# Designing a nanobody against an archaeal LysR family transcriptional regulator

Target, a LysR family transcriptional regulator from Archaea (possibly one domain of it): MKLKPKFKLWLEMDGKPIIGEGKADLLMEIYETGSLSAAARNLNISYRHAHEMVSELNERCGMEIIATEVGGASGGGTRLTKKGRKLVESYLAMKDGLENWLESQTI

Starting nanobody, numbered sequentially along the chain: QVQLQESGGGLVQAGGSLRLSCAASGSIHFLNKMGWYRQAPGKQRELLASITPGGITNYADSVKDRFTISRDNAKNTVYLQINSLKPEDTAVYYCNSRIYRPFGGKIDYWGQGTQVTVSS

Folding the sequences together gives this model.
């Protein structure tokens, strides 16, 4: 039997969860698609759930991590703010560091 | 698809310095973390340093006081300044570009490598 260790990582601020794997995936899909509904479909979650995740993230951070543009000639959209891009970068950098450390360990 | 071209390697005396460059071209992603690895003969490839587009860096403990990674996003180029070189730093140095995907996915692109040889 060969077991491979895994972990779950989330970042907190003032004792409140901010971002884990699910919210990081959502931010990545928002960047790729420019659309909250498309991001939700790609992640196989409801639009309502994705909207709740966005609202919670903005509220807990006390700033706009995700911004929504009201429709126009080309339609509305959803984008990561500069702080949103930095947040997902920080999460993934930490996750990579932990994964690299785990690969050097034996069970 | 991302193509990577390293440059700046060569022969240098111990105590010397080199600046390695890696130019990236193709489909550049905002989560495109770039990094430098090296591989000496008979050894495994090891991560030396990485940098995100937003400037978040990570260094291997063995090199963090001597090596500095930096990034020019306008040129899609990363640099590795390698100072106080020792014979044990002799290796092929590889540039890496990593793109994160949902569900823990990663796509890695590698350059061809540039030889760094440090004489005693």
């Amino acid at each position: 039997m060969k077991l491979k260790p895994k972990f779950k990582l989330w970042l907190e601020m003032d004792g409140k969860p901010i971002i884990g794997e699910g919210k990081a995936d959502l931010l990545m899909e928002i960047y790729e698609t420019g659309s909250l509904s498309a991001a939700a479909r790609n992640l196989n979650i409801s639009y309502r759930h994705a909207h709740e995740m966005v609202s919670e993230l903005n509220e807990r951070c006390g700033m706009e991590i995700i911004a929504t543009e009201v429709g126009g000639a080309s339609g509305g959209g959803t984008r990561l703010t500069k702080k949103g891009r930095k947040l997902v970068e920080s999460y993934l950098a930490m996750k990579d560091g932990l994964e690299n450390w785990l690969e050097s360990q034996t069970i | 698809q991302v193509q990577l071209q390293e440059s700046g390697g060569g022969l240098v005396q111990a105590g010397g310095s080199l600046r390695l460059s890696c130019a990236a071209s193709g489909s550049i992603h905002f989560l495109n973390k770039m990094g430098w690895y090296r591989q000496a003969p008979g050894k495994q490839r090891e991560l030396l340093a990485s940098i995100t587009p937003g400037g978040i860096t990570n260094y291997a403990d063995s090199v963090k006081d001597r090596f500095t990674i930096s990034r020019d996003n306008a040129k899609n180029t990363v640099y590795l300044q390698i100072n106080s070189l020792k014979p044990e730093d002799t290796a092929v140095y590889y540039c890496n570009s990593r793109i994160y995907r949902p569900f823990g996915g990663k796509i890695d692109y590698w350059g061809q490598g540039t030889q760094v040889t440090v004489s005693s």

Every structure and outcome here is a computed prediction, and none has been confirmed by experiment.

Candidate 1. It seems from the prediction that the Y100V variant binds the target far less strongly than the starting design. Y100, in the binder's CDR3 loop, rests against target L92 and D96 and forms a hydrogen bond with D96. With valine there, the binder has no reliable modelled placement, so there are no new contacts to inspect. Valine is hydrophobic but short, and it probably cannot reach the surface that the tyrosine covers. The ring and the hydroxyl leave together, so this change cannot tell us which matters.

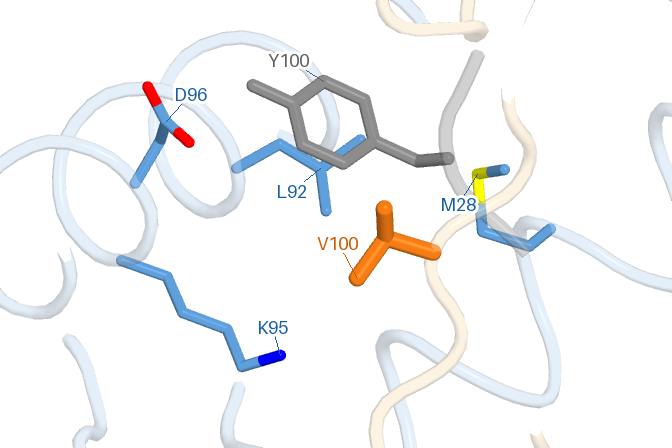
Y100V is shown near target M28, L92, K95 and D96, with the old side chain in gray, the new one in orange and target residues in blue. Only one of the repeated predictions is pictured each time, with dashes for its possible hydrogen bonds; a bond that most other predictions lack is treated as absent in the text.

Candidate 2. The change is G54R, and predicted affinity worsens sharply. Binder G54, in CDR2, uses its backbone to hydrogen bond with target K86 and E89. The arginine variant yields no trustworthy complex. Although arginine could in principle pair with E89, the target's R85 and K86 are close by, and a long, positively charged side chain may be repelled by them.

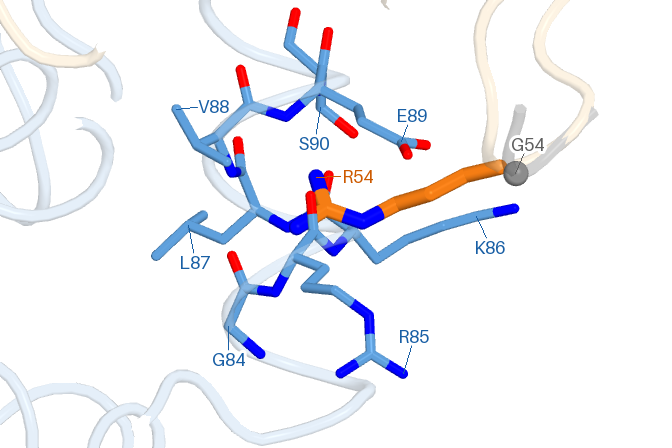
G54R is laid onto the earlier design's pose, beside target R85, K86, E89 and S90.

Candidate 3. After Y100T, the predicted affinity is much lower. Threonine offers a hydroxyl, as tyrosine does, but holds it close to the backbone, and the binder again finds no convincing position on the target. Threonine and valine are both short and branched. Their shared outcome suggests that covering target L92 and D96 takes a larger side chain, which a hydroxyl alone cannot replace.

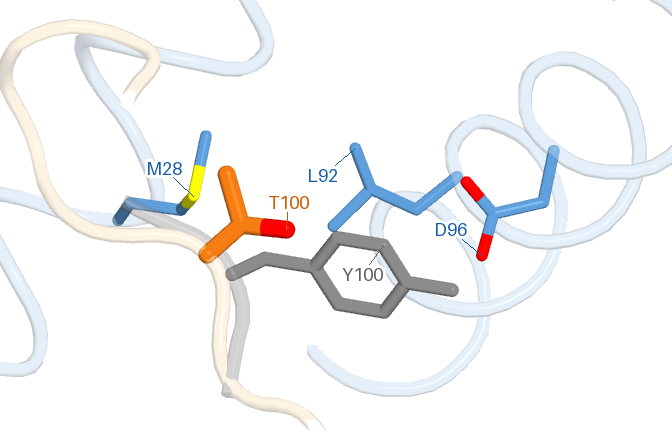
Y100T is laid onto the earlier design's pose, near target M28, L92 and D96.

Candidate 4. The variant with both H29F and K106S appears, in the prediction, to bind far less strongly than the starting design. Binder H29, in CDR1, lies against target Y31 and hydrogen bonds to E32, while K106, in CDR3, forms salt bridges with target D96 and E99. Phenylalanine cannot make that hydrogen bond, and serine has neither lysine's charge nor its reach. The resulting complex is too uncertain to interpret, and either change, or both, could be responsible.

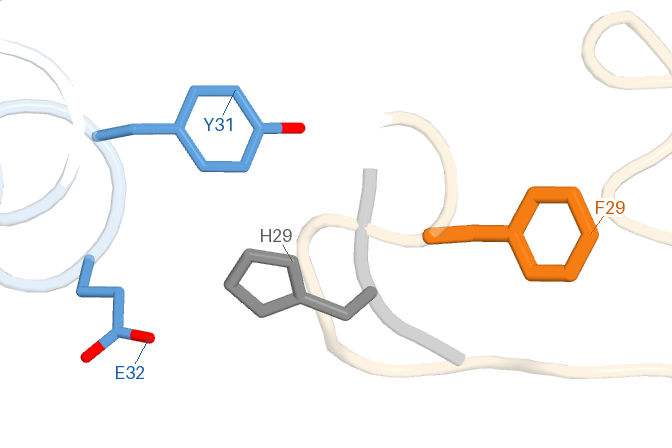
H29F is shown with target Y31 and E32.

Candidate 5. With F103W, predicted affinity is roughly maintained. Binder F103, in CDR3, touches target L43 and makes a backbone hydrogen bond to D25, and tryptophan does the same. A backbone bond can survive a side-chain swap as long as the loop keeps its shape. The larger ring seems to fit without adding anything, so phenylalanine stays.

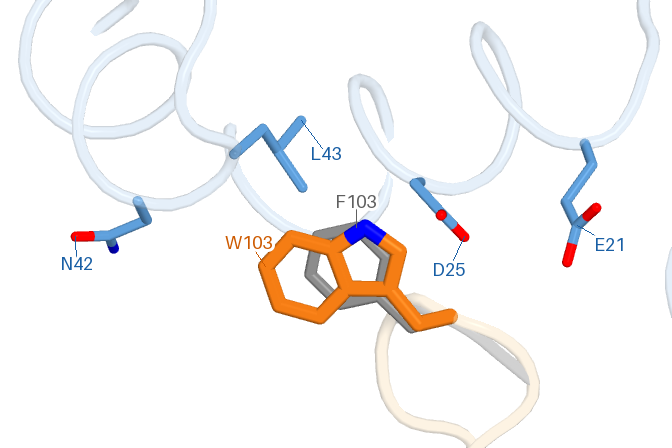
F103W is shown with target E21, D25, N42 and L43.

Candidate 6. After G104A, the computed affinity is far lower. G104, in the binder's CDR3, only grazes target E21 and K95, yet the alanine variant cannot be placed with confidence. Such slight contacts do not explain so large a loss. Glycine can adopt backbone angles that are unfavorable for other residues, so the loop may need it to turn, or there may be no room for a methyl group.

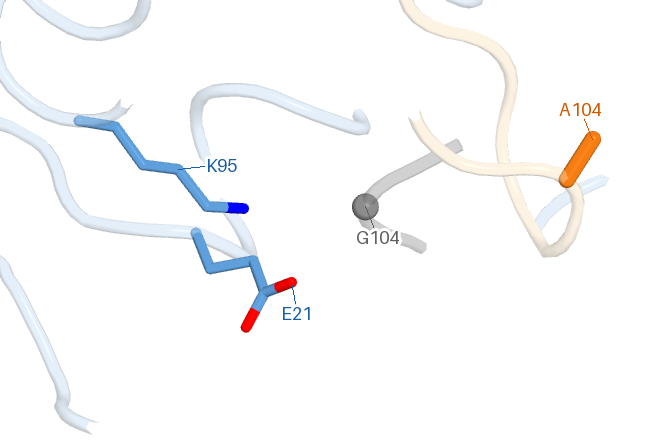
G104A is laid onto the earlier design's pose, near target E21 and K95.

Candidate 7. The G54L variant is predicted to bind about as strongly as the starting design. Leucine lies against target K86 and E89 and keeps the backbone hydrogen bond to E89. The backbone bond to K86 disappears, as does a contact between binder F30 and target L80. Gains and losses plausibly cancel, and the change is not kept. Since leucine fits, the result with arginine is unlikely to be a matter of bulk alone.

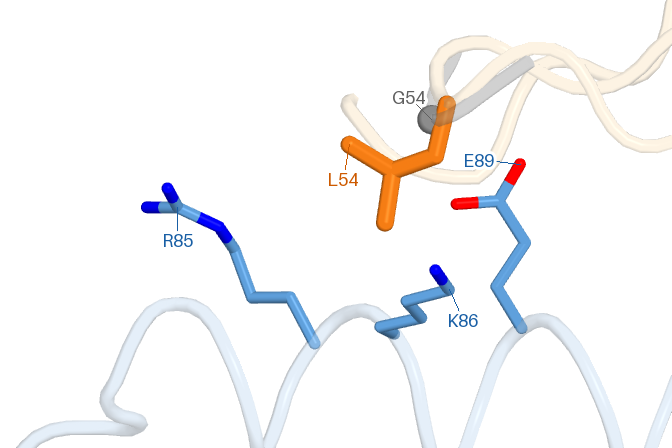
G54L is shown with target R85, K86 and E89.

Candidate 8. The change is L31S, and predicted affinity falls steeply. Binder L31, in CDR1, sits against target M28, L92 and E89, and the serine variant has no dependable modelled fit. Methionine and leucine offer a nonpolar patch on an otherwise highly charged helical surface. A small, polar serine would probably leave that patch poorly covered.

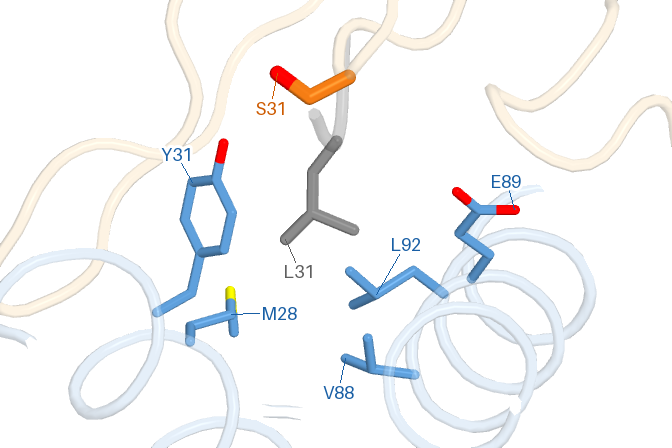
L31S is laid onto the earlier design's pose, among target M28, Y31, V88, E89 and L92.

Candidate 9. After G54S, the predicted affinity is higher. Serine keeps the backbone hydrogen bond to target E89 and adds a side-chain hydrogen bond to the same residue, while the backbone bond to K86 gives way to a packing contact. Nearby, binder P53 comes against E89 and binder L31 loses touch with it. A short hydroxyl side chain suits a neighboring carboxylate, and this bond, which leucine cannot offer, may account for the gain. G54S is carried forward in the best design so far.

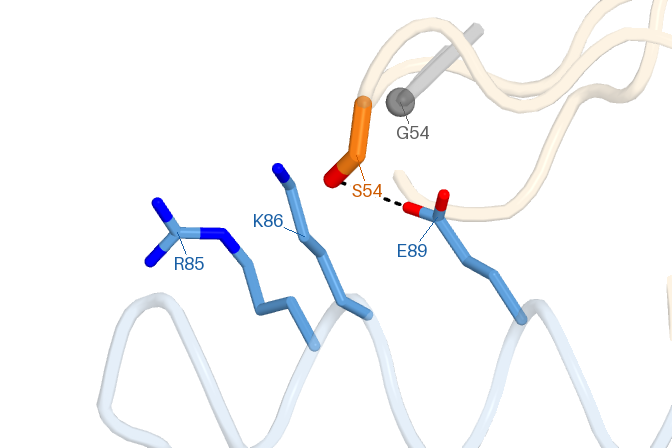
G54S is shown with target R85, K86 and E89.

Candidate 10. It seems that the F103R variant binds more strongly, as modelled, than the best design so far. Arginine preserves the backbone hydrogen bond to target D25 and the packing against L43, and it also hydrogen bonds to the backbone of L43. Its long stem can stand in for a ring while its tip donates a bond, and its charge may suit the acidic surroundings. CDR1 shifts too. Binder F30 moves from target Y31 to E32, H29 loses its bond to E32, and L31 trades target M28 for V88 and E89. The gain may therefore not be purely local. F103R joins G54S.

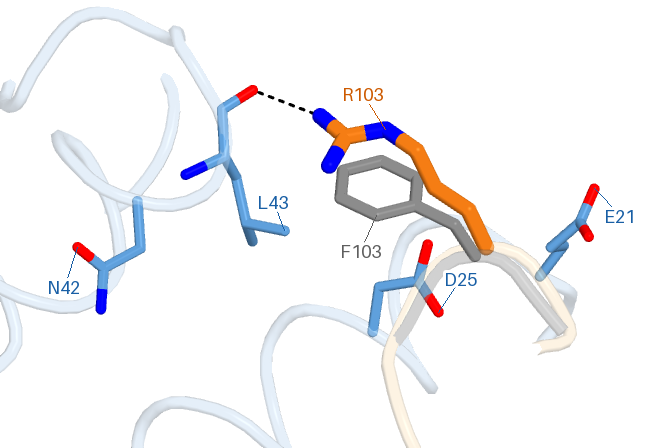
F103R is shown with target E21, D25, N42 and L43.

Candidate 11. With S54H, predicted affinity worsens greatly. Histidine retains serine's hydrogen bonds to target E89 and its contact with K86, and it also packs against E89. Elsewhere, binder I56 loses contact with E89, and H29 and F30 return toward their starting partners. These contacts do not clearly explain the drop, which is a reminder that a variant can keep its hydrogen bonds and still fare worse. Serine stays.

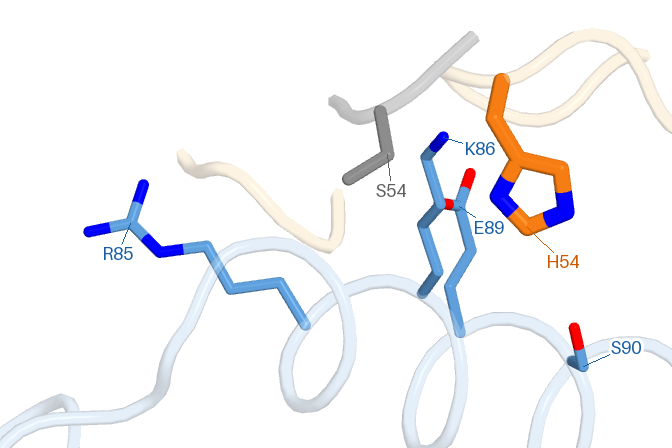
S54H is shown with target R85, K86, E89 and S90.

Candidate 12. After R98Y, the expected affinity is much lower. Binder R98, in CDR3, forms a salt bridge with target D96, whereas tyrosine scarcely reaches that residue. Binder S54 also loses its contact with target K86, and CDR1 rearranges as in the previous candidate. The likeliest cause is the loss of a positive charge facing D96, which a neutral ring cannot supply. Arginine stays.

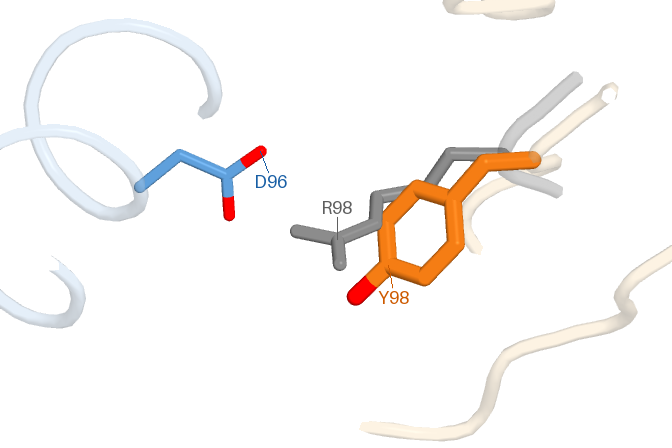
R98Y is shown with target D96.

Candidate 13. The variant carrying R98L and K106Y is predicted to bind far less strongly than the best design so far. In that design, binder R98 pairs with target D96 and K106 with E99. Neither replacement holds a lasting contact with the target, and binder T52 stops packing against target E89. The two changes cannot be judged separately, and neither is kept. Still, every candidate that removes a positive charge from this region fares badly, which suggests that this acidic stretch needs basic partners.

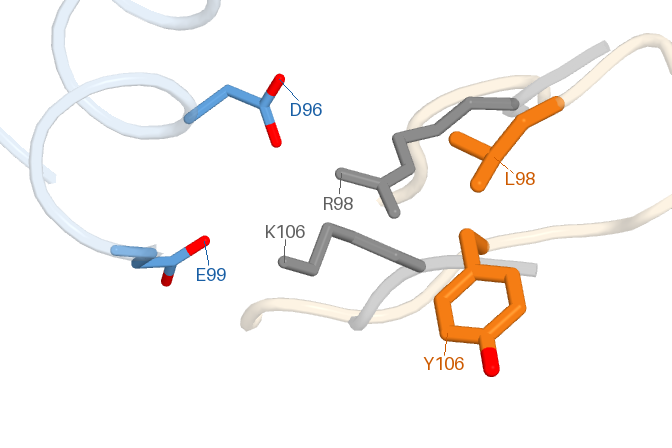
R98L and K106Y are shown with target D96 and E99.

Candidate 14. The changes are L31F and S54I, and predicted affinity is about unchanged. Binder L31 touches target Y31, V88 and E89, and phenylalanine extends this to M28, L80, R85 and L92. Isoleucine spreads over target K82, R85, K86 and E89, keeping the backbone bond to E89 but giving up serine's side-chain bond. Binder P53 loses contact with E89. Broader packing may offset the lost interactions, though the pair leaves each change's effect unknown. More contact does not automatically make a better design, and neither change is retained.

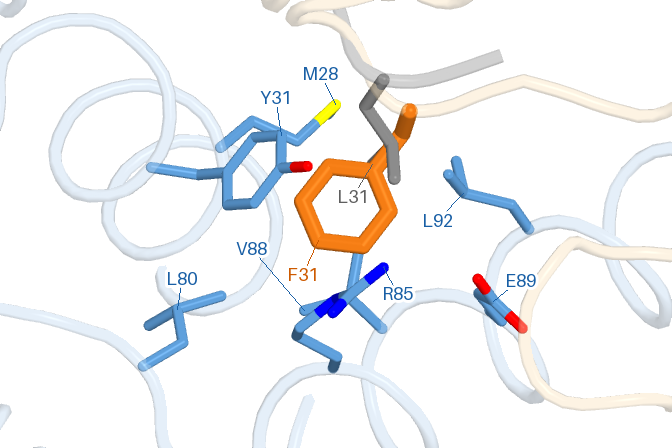
L31F is shown with target M28, Y31, L80, R85, V88, E89 and L92.

Candidate 15. After R101Y, the predicted affinity is about the same. Binder R101, in CDR3, has a salt bridge with target E32, while tyrosine only brushes M28. Binder R103 also loses its bond to the L43 backbone. However, H29 regains its hydrogen bond to E32, F30 returns to target Y31, and L31 exchanges target Y31 and V88 for M28. These shifts may compensate, making this salt bridge look more dispensable than that of R98. The change is not carried forward.

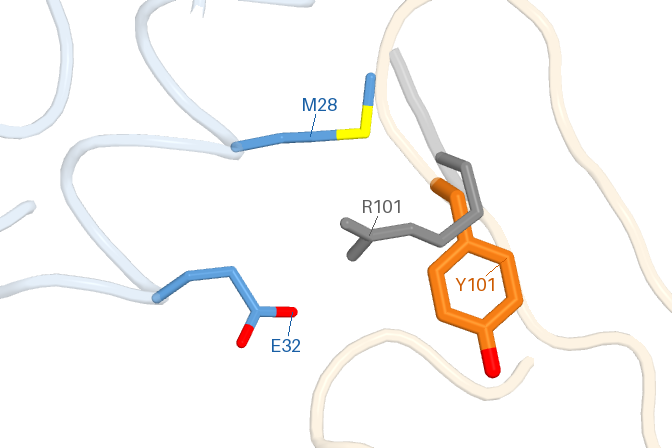
R101Y is shown with target M28 and E32.

Candidate 16. With F30Y and Y100F together, the binder is predicted to bind more strongly than the best design so far. In CDR1, Y30 lies against target E32 just as F30 does. In CDR3, F100 still covers target L92 and D96 but no longer hydrogen bonds to D96. Binder K33 gains packing against D96, and L31 picks up target M28 while losing E89. The contacts give no clear reason for the gain, and neither change can take the credit alone. Alongside the valine and threonine results, this suggests that the ring at position 100 matters more than the hydroxyl. Both changes are kept.

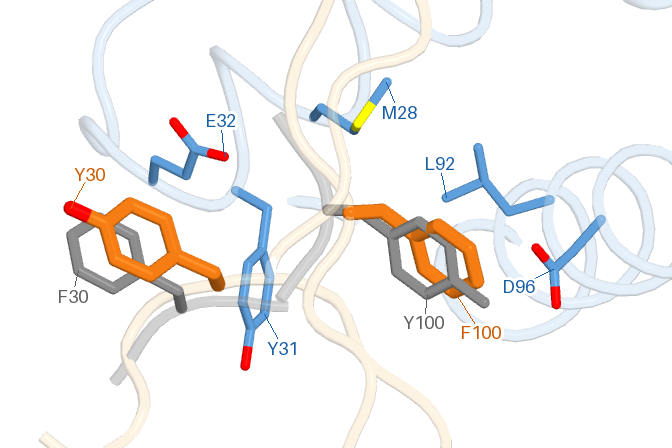
F30Y and Y100F are shown with target M28, Y31, E32, L92 and D96.

The best design overall carries F30Y, G54S, Y100F and F103R. Its interface is modelled with confidence, and it is predicted to bind far more strongly than the starting nanobody.

Final sequence: QVQLQESGGGLVQAGGSLRLSCAASGSIHYLNKMGWYRQAPGKQRELLASITPSGITNYADSVKDRFTISRDNAKNTVYLQINSLKPEDTAVYYCNSRIFRPRGGKIDYWGQGTQVTVSS

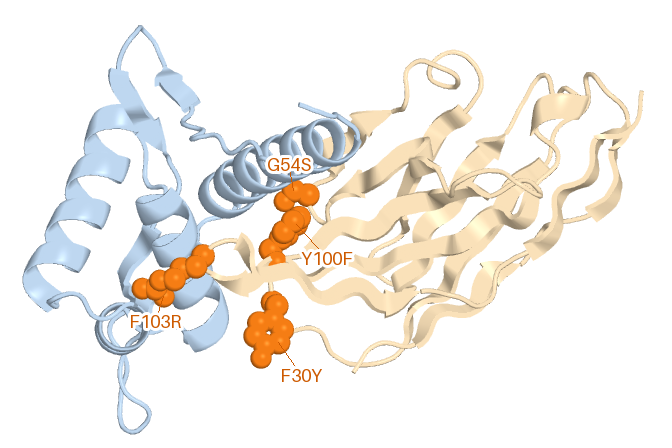
The whole final complex is shown with the target in pale blue, the binder in pale orange and the side chains that differ from the start as orange spheres.

The predictions favor a binder that covers the target's nonpolar patch and meets the acidic residues around it with positive charges and hydrogen bond donors. Binder position 31 needs a substantial hydrophobic side chain, such as leucine, against target M28, Y31, V88 and L92. Position 100 calls for an aromatic ring over target L92 and D96. Binder R98, supported by K33 and K106, supplies the charge that faces target D96 and E99.

In CDR2, a small serine at position 54 is favored, joining T52 in hydrogen bonding to target E89 while I56 packs alongside. In CDR3, arginine is preferred at 103, where it can bond to the backbone of target L43, and glycine at 104. Binder Y30 and R101 both meet target E32, although R101 appears replaceable.

The predictions argue against short, branched side chains at binder position 100, serine at 31, arginine or histidine at 54, and even a methyl group at 104. They also disfavor removing the positive charges opposite target D96 and E99, most clearly that of R98.